# Side-chain changes in a minibinder against a DUF4367 protein

Our target was the DUF4367 domain-containing protein of Sutcliffiella horikoshii: MKKIRIYMLCIVFTFSFSFVVKANYTSEEFQESLFEIGYKSIYEAINEGNEHFNQEIALPVQLPPVAFTHSFGRFDNLDGDVNDKYDIEYVNKDTPQNHYKISIQPVKYGMDFRDNHIDQKIKLDDGNEAIYSTKAVNGFNLLVFERDKFQYILSVDKRISDIATSDILVEIANSIK

Our starting design was a minibinder of 71 residues: NTLETLSSRLFSIAQVILAYYELKKEKGMPKKATEEQAKELAEAAEAVHADPLNEEKYQKLRKVLKKILMQ

Co-folded model of the target and the binder:
């Protein structure tokens, strides 16, 4: 009777340990999980979109001042004229709040923001107005601005917004040449 | 935690797709998504957002996204 109870306790412990180990994916498994749903390198995504639009987009040269482990891109060329956009993502495999996104689409088909979703209007170095919103997309703060007939949307996870502030996003926007 | 990062990322992708669905209603729904798929995506995304360490909910959201993105 005493030996049987000890055996059952060991079995329960073994199962619990197995579940904890499965919660951590390798860097390669993490990368493959995103490629399997249609992401590719930023370079490949930008080249695809630049070929589609027959022009080159400009990207910010700065990143939010947090650590990223992976970056991915996708050019969405969905059926219909109104869906084409660049998607660029920076993530951290071990720190989920370190998530930064750049969306770029033609202004003609860009997102419109309701007045009650606009927290600030901020002038950029080029004289264009940017919109800062904490309400337009669940879980993210956005800086939205236009350049060369493209709408840029810089998005950061709200959990890092005290580091990736509106001032930091404006600095990133002003880094576009 | 890798699972939480993947869940957060798929939630982000889902929110952008849903925002484009609303924006493009008057101009046409993307052919890769229908109104029922948009509802399914919204529900799966919310489930993961509320419980980001749940692998079953993560896999459901992943399946819905893959169907929309890759046809």
């Amino acid at each position: 009777m005493k030996k049987i109870r000890i055996y059952m306790l060991c079995i329960v412990f073994t199962f619990s340990f197995s579940f904890v180990v499965k919660a951590n994916y390798t860097s390669e498994e993490f990368q493959e999980s995103l490629f399997e749903i249609g992401y590719k390198s930023i370079y490949e995504a930008i080249n695809e979109g630049n070929e589609h639009f027959n022009q080159e987009i400009a990207l910010p040269v700065q990143l939010p001042p947090v650590a990223f482990t992976h970056s991915f891109g996708r050019f969405d060329n969905l059926d219909g004229d109104v869906n084409d956009k660049y998607d660029i993502e920076y993530v951290n495999k071990d720190t989920p709040q370190n998530h930064y996104k750049i969306s770029i689409q033609p202004v003609k088909y860009g997102m419109d923001f309701r007045d009650n979703h606009i927290d600030q209007k901020i002038k950029l170095d080029d004289g264009n107005e940017a919109i800062y919103s904490t309400k337009a997309v669940n879980g993210f703060n956005l800086l939205v601005f236009e350049r060369d007939k493209f709408q840029y949307i810089l998005s950061v996870d709200k959990r890092i917004s005290d580091i990736a502030t509106s001032d930091i996003l404006v600095e990133i926007a002003n880094s576009i040449k | 935690n890798t699972l939480e990062t993947l869940s957060s990322r798929l939630f982000s992708i889902a929110q952008v797709i849903l925002a484009y669905y609303e924006l493009k209603k008057e101009k046409g729904m993307p052919k890769k998504a229908t109104e029922e798929q948009a509802k399914e995506l919204a529900e799966a995304a919310e489930a993961v957002h509320a419980d980001p360490l749940n692998e079953e909910k993560y896999q459901k959201l992943r399946k819905v996204l893959k169907k929309i993105l890759m046809q």

Let's begin with the site. The binder's first helix ran from the target's Tyr25 and Phe30, across strands bearing Val91, His99 and Phe140, to loops around Val82 and Met111. Its third helix met the target's Glu36, Ile37 and Arg74.

Every structure and outcome here was computed, and none was measured. Each candidate was made from, and compared with, the best design so far, which I'll call the template. Changed residues are always the binder's.

## Thr2 to Val

The complex with the Thr2 to Val candidate was predicted to be about as tight as the template's. Threonine had rested on the target's Tyr25 and Phe30, whereas valine only grazed Phe30 and Lys93. That packing seemed dispensable, and the template stayed.

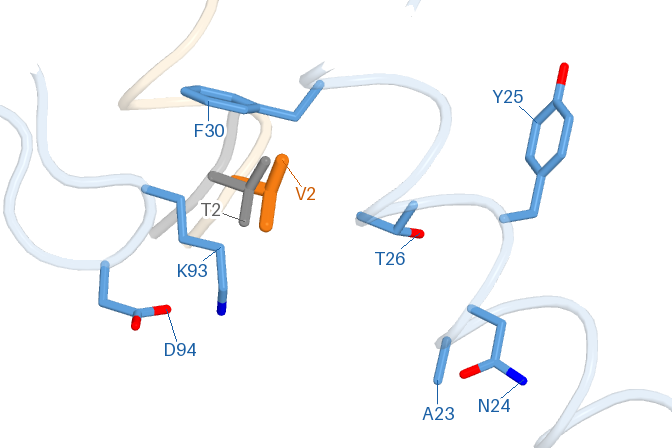
Thr2 to Val near the target's Tyr25, Phe30 and Lys93, with the old side chain gray, the new one orange and target residues blue. The close-ups each come from a single predicted structure, whose polar contacts are dashed; some don't hold up in repeat predictions, and the text doesn't count them.

## Gln15 to Leu and Lys27 to Phe

After Gln15 to Leu and Lys27 to Phe, the binder was expected to bind more loosely. Gln15 had lain against the target's Asn138, while Lys27 skimmed its Lys108. Hydrophobic groups may suit those polar neighbors poorly, but no reliable pose emerged, and neither change was tested alone.

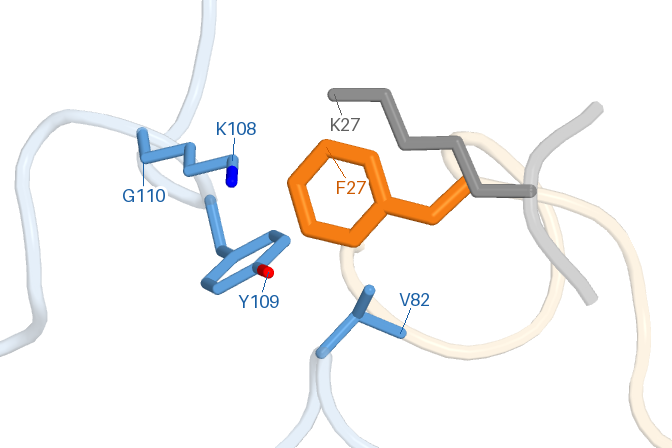
Lys27 to Phe, overlaid on the template's pose, near target Lys108 and Tyr109.

## Leu3 to Trp and Met70 to Glu

Leu3 to Trp with Met70 to Glu seemed to leave predicted affinity lower. Leu3 had hardly reached the target, but Met70, on the third helix, had covered target Ile37. The candidate's placement was uncertain, so a penalty for putting charge against isoleucine is only my inference.

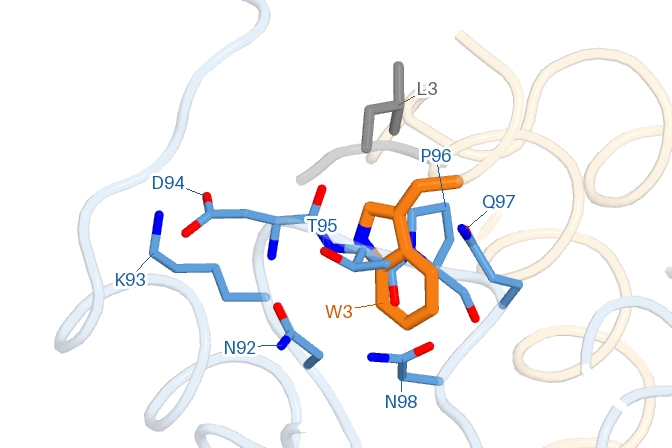
Leu3 to Trp, overlaid on the template's pose, near target Lys93 and Pro96.

## Leu6 to Gly

Predicted affinity for the Leu6 to Gly candidate went down. Leucine had nestled against the target's aromatic Tyr25 and Phe30, and without it the binder found no convincing position. Glycine probably left that patch uncovered, and may also have loosened the first helix.

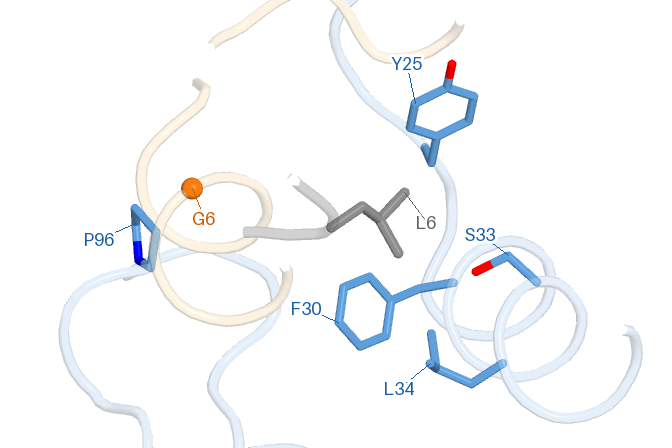
Leu6 to Gly, overlaid on the template's pose, near target Tyr25 and Phe30.

## Leu23 to Thr and Lys24 to Phe

For Leu23 to Thr with Lys24 to Phe, modelled binding showed a loss against the template. Leu23 had touched target Met111, and Lys24 had hydrogen-bonded to the target backbone at Val82 and Tyr109. Phenylalanine's ring cannot make those bonds, a plausible cost, though two changes and an unsettled pose left the cause open.

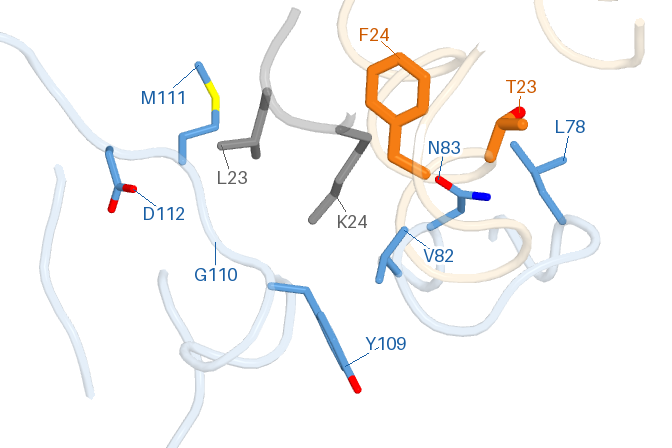
Leu23 to Thr and Lys24 to Phe, overlaid on the template's pose, near target Val82, Tyr109 and Met111.

## Thr2 to Gln and Gln15 to Tyr

The complex carrying Thr2 to Gln and Gln15 to Tyr was predicted to be less tight than the template's. Thr2 had met the target's aromatic patch and Gln15 its Asn138; the new contacts were unresolved. Both replacements of Gln15 had now accompanied losses, hinting that its amide mattered, although each came with another change.

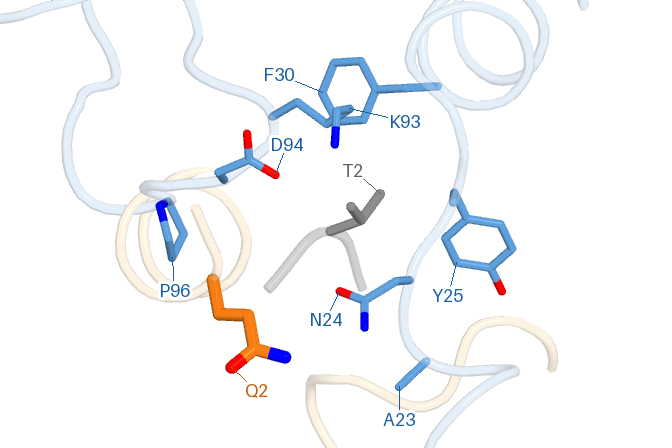
Thr2 to Gln, overlaid on the template's pose, near target Tyr25 and Phe30.

## Met70 to Asn

After Met70 to Asn, the binder was predicted to hold more loosely. It had no dependable pose, but short, polar asparagine presumably could not cover target Ile37 as methionine had. This time the change stood alone, which strengthened the case for a hydrophobic side chain here.

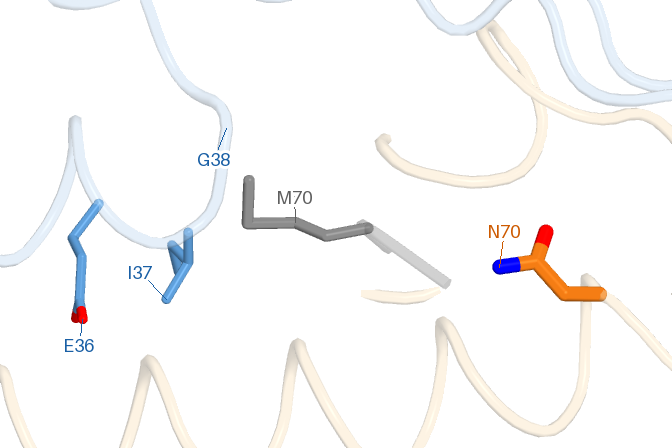
Met70 to Asn, overlaid on the template's pose, near target Ile37.

## Lys66 to Tyr

Lys66 to Tyr appeared to leave computed affinity lower. On the third helix, lysine had formed a salt bridge with target Glu36 and leaned on Ile37. A rigid ring may fit there less well than a flexible polar chain, though the candidate could not be placed reliably.

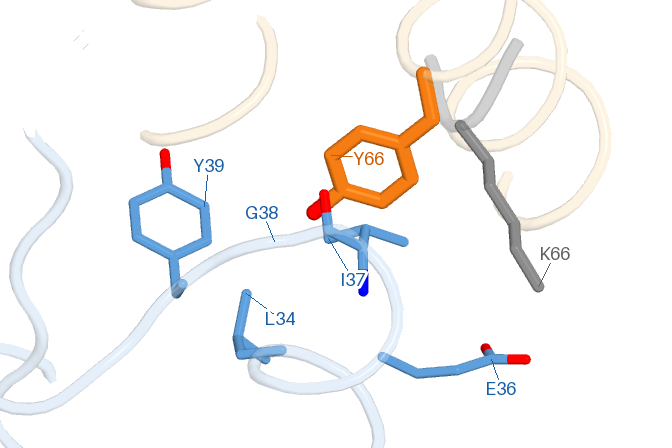
Lys66 to Tyr, overlaid on the template's pose, near target Glu36 and Ile37.

## Asn1 to Pro and Leu69 to Glu

Predicted affinity fell with Asn1 to Pro and Leu69 to Glu. Asn1 had only brushed the target, while Leu69 had pressed against target Arg74 and hydrogen-bonded to it through its own backbone. You might expect glutamate to pair with arginine, but no trustworthy pose supported that. Lost leucine packing could explain the result, as could the proline.

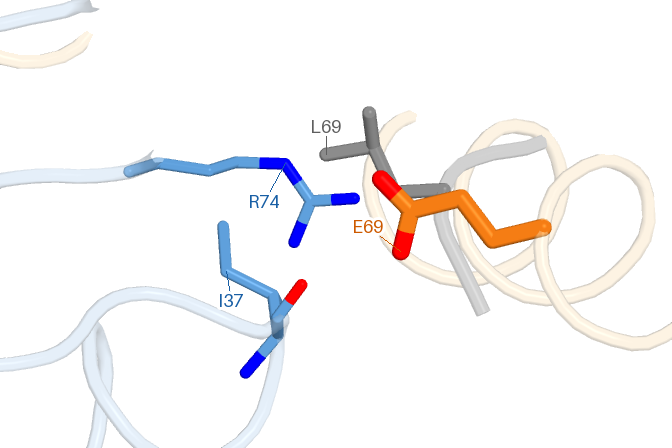
Leu69 to Glu, overlaid on the template's pose, near target Ile37 and Arg74.

## Leu6 to Lys and Ile13 to Phe

For Leu6 to Lys with Ile13 to Phe, the computed result was a loss of binding. Leu6 had sat on target Tyr25 and Phe30, and Ile13 on target Tyr39. With the new arrangement uncertain, I can only suggest a buried charge at position 6, crowding at 13, or both.

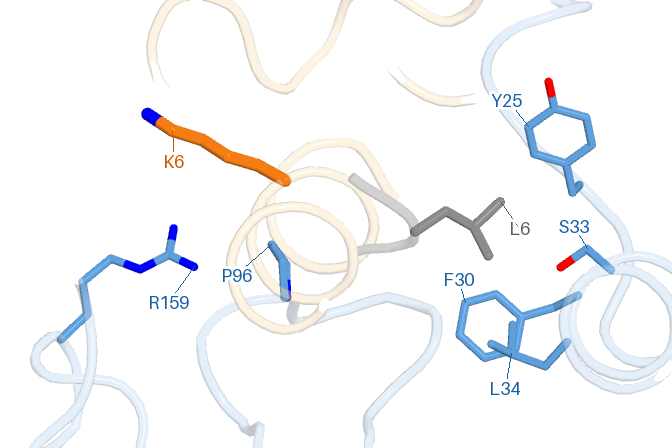
Leu6 to Lys, overlaid on the template's pose, near target Tyr25, Phe30 and Leu34.

## Leu10 to Trp

The Leu10 to Trp complex was modelled as less tight than the template's. Leucine had made only glancing contact with target Ile37, so lost contacts explained little. Perhaps tryptophan was too bulky for this part of the first helix, but there was no firm pose to check.

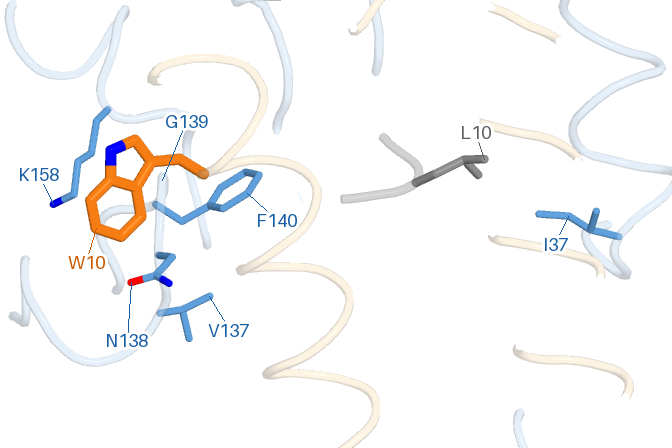
Leu10 to Trp, overlaid on the template's pose, with target Ile37, Asn138 and Phe140.

## Thr5 to Ile and Glu55 to Ile

After Thr5 to Ile and Glu55 to Ile, looser binding was predicted. Thr5 had tucked among target Phe30, Lys93 and Pro96, hydrogen-bonding to the Lys93 backbone, while Glu55 scarcely met the target. Losing threonine's hydroxyl is the likelier cause, although the changes were never separated and the new pose was doubtful.

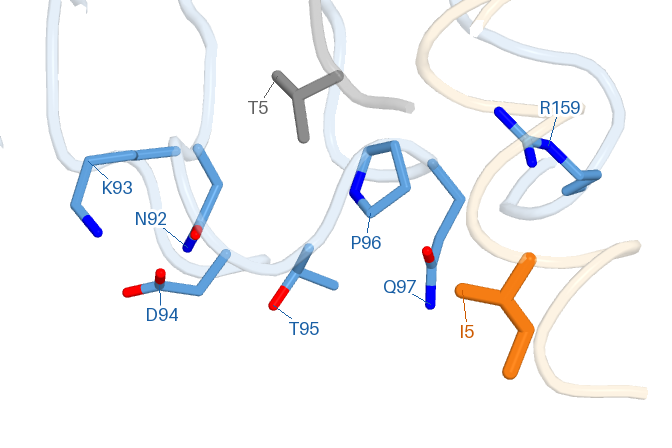
Thr5 to Ile, overlaid on the template's pose, near target Lys93 and Pro96.

## Ser12 to Asn

Ser12 to Asn seemed to leave modelled affinity lower. Serine, midway along the first helix, had sat against target Phe140. Asparagine gave no well-defined complex, and the contacts did not explain why.

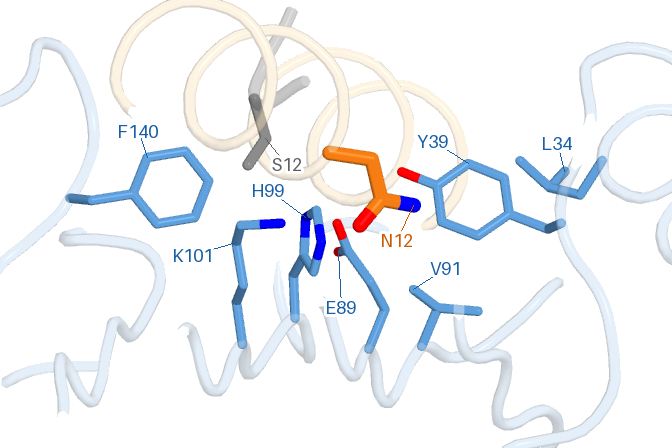
Ser12 to Asn, overlaid on the template's pose, near target His99 and Phe140.

## Ile13 to Leu and Pro30 to Leu

Predicted affinity stayed about the same with Ile13 to Leu and Pro30 to Leu. Leu13 kept the contact with target Tyr39, as a similar aliphatic residue might. In the binder's loop, Pro30 had grazed target Asp79 and Asn83, whereas Leu30 made no lasting contact. Binder Tyr20 also stopped packing against target Gln105. The starting design remained the template.

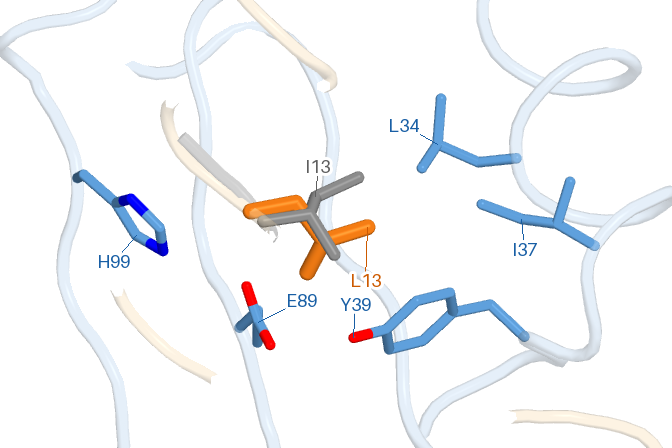
Ile13 to Leu near target Tyr39, with the old binder overlaid on the new pose.

## Leu23 to Asp

For Leu23 to Asp, predicted binding showed a large gain over the template. Aspartate kept leucine's contact with target Met111 and added a hydrogen bond to the backbone of target Asp112, against which binder Lys27 now settled. A carboxylate is a good partner for a backbone amide, and these additions apparently outweighed having two negative charges close together. This candidate became the template.

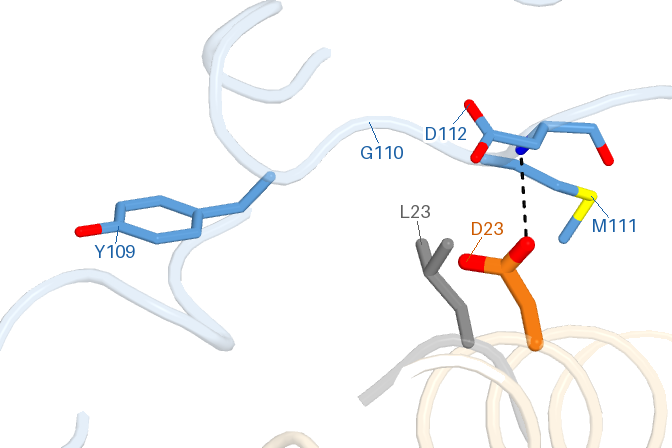
Leu23 to Asp beside target Met111 and Asp112.

## Arg9 to Asp and Lys66 to Gln

The complex with Arg9 to Asp and Lys66 to Gln was predicted to be tighter than the template's. Arg9 had lain on target Val91 and His99, hydrogen-bonding to His99 and the Pro96 backbone. Asp9 still touched His99 but sat near the like charge of target Glu89. Lys66, in this template, had simply rested on target Glu36 and Ile37; glutamine kept Ile37 and hydrogen-bonded to the Glu36 backbone.

Elsewhere, binder Leu3 gained a backbone hydrogen bond with target Ala23, and binder Ser12 bonded to target His99, while Lys24 lost its bond to target Val82. The new bonds may have tipped the balance, but neither change can take the credit alone. Both were carried forward.

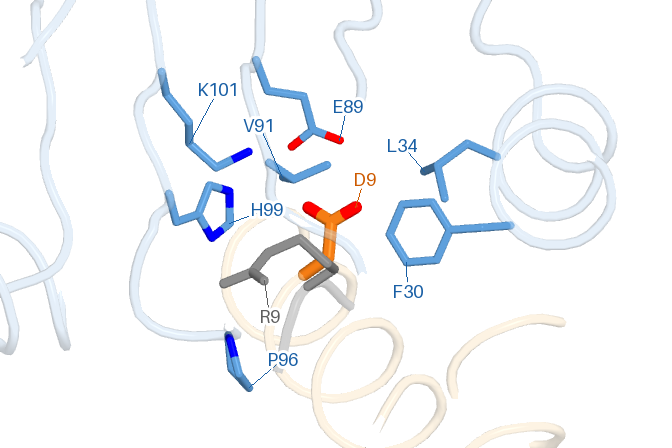
Arg9 to Asp near target Glu89, Val91 and His99.

## Lys24 to Arg

After Lys24 to Arg, the binder was expected to bind more tightly. Lysine had touched target Val82 and bonded to the Tyr109 backbone. Arginine hydrogen-bonded to both backbones and to target Asn83, probably because its broad guanidinium group can donate in several directions.

Farther along the helix, Asp9 traded target His99 for Val91 and escaped Glu89, while Ser12 lost its His99 bond. Binder Leu6 and Ile13 gained contacts with target Ser33 and Glu89, respectively. Arg24 joined the template.

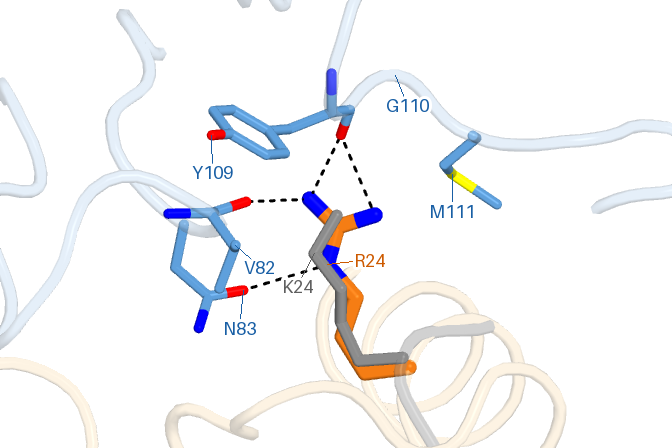
Lys24 to Arg among target Val82, Asn83 and Tyr109.

## Ser12 to Asp

Ser12 to Asp seemed to leave predicted affinity about where it was. Aspartate kept serine's contact with target Phe140 and both touched and hydrogen-bonded to His99, while binder Ala19 reached target Val137. Repulsion from target Asp157 may have cancelled those gains. The template kept its serine.

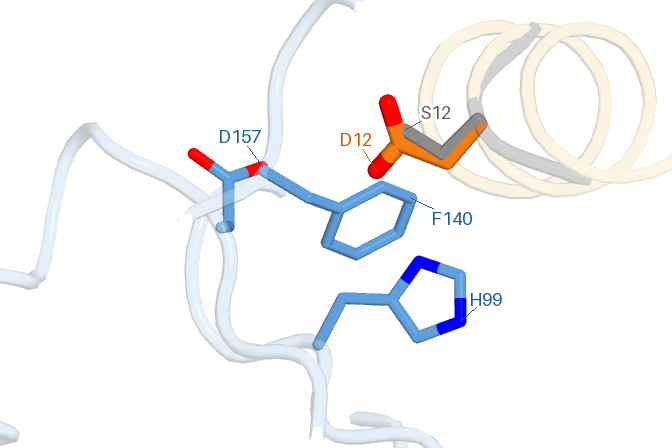
Ser12 to Asp near target His99, Phe140 and Asp157.

## What this target wants from a binder

The best design overall, predicted to bind far better than the start, was this: NTLETLSSDLFSIAQVILAYYEDRKEKGMPKKATEEQAKELAEAAEAVHADPLNEEKYQKLRKVLQKILMQ

It combined Arg9 to Asp, Leu23 to Asp, Lys24 to Arg and Lys66 to Gln, and its interface was modelled with confidence.

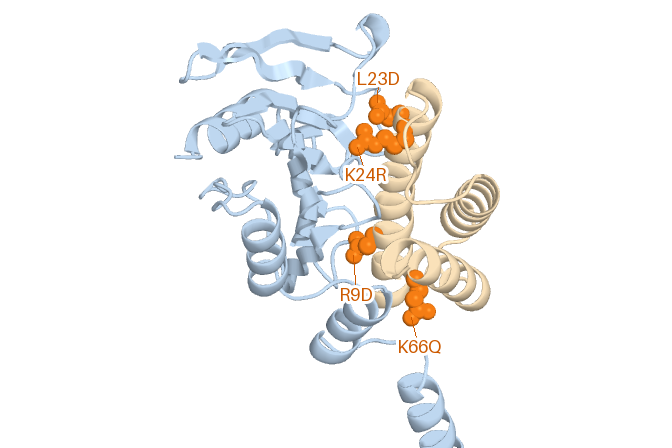
The final complex, with the target pale blue, the binder pale orange and side chains that differ from the start as orange spheres.

So what should you take away? The predictions favored polar side chains able to reach the target's backbone. The clearest cases lay late in the binder's first helix: aspartate at 23 for target Asp112, and arginine at 24 for target Val82, Asn83 and Tyr109. Glutamine at 66, bonding to target Glu36, and aspartate at 9 were favored as a pair.

The predictions also favored hydrophobic cover, with binder Leu6 on target Tyr25 and Phe30, and binder Met70 on target Ile37. Paired changes gave weaker support for keeping the binder's Thr5, Gln15 and Leu69, and an aliphatic residue at 13. Binder Tyr20 bonded to target Gln105 in both the starting and final designs, but was never varied.

They argued against glycine at 6, asparagine at 70, and large aromatic rings at 10 or 66. At 12, serine sufficed: asparagine fared worse and aspartate about the same, though on different templates. Finally, a nearby like charge was not reason enough to reject a residue, since the largest predicted gain placed one aspartate beside another.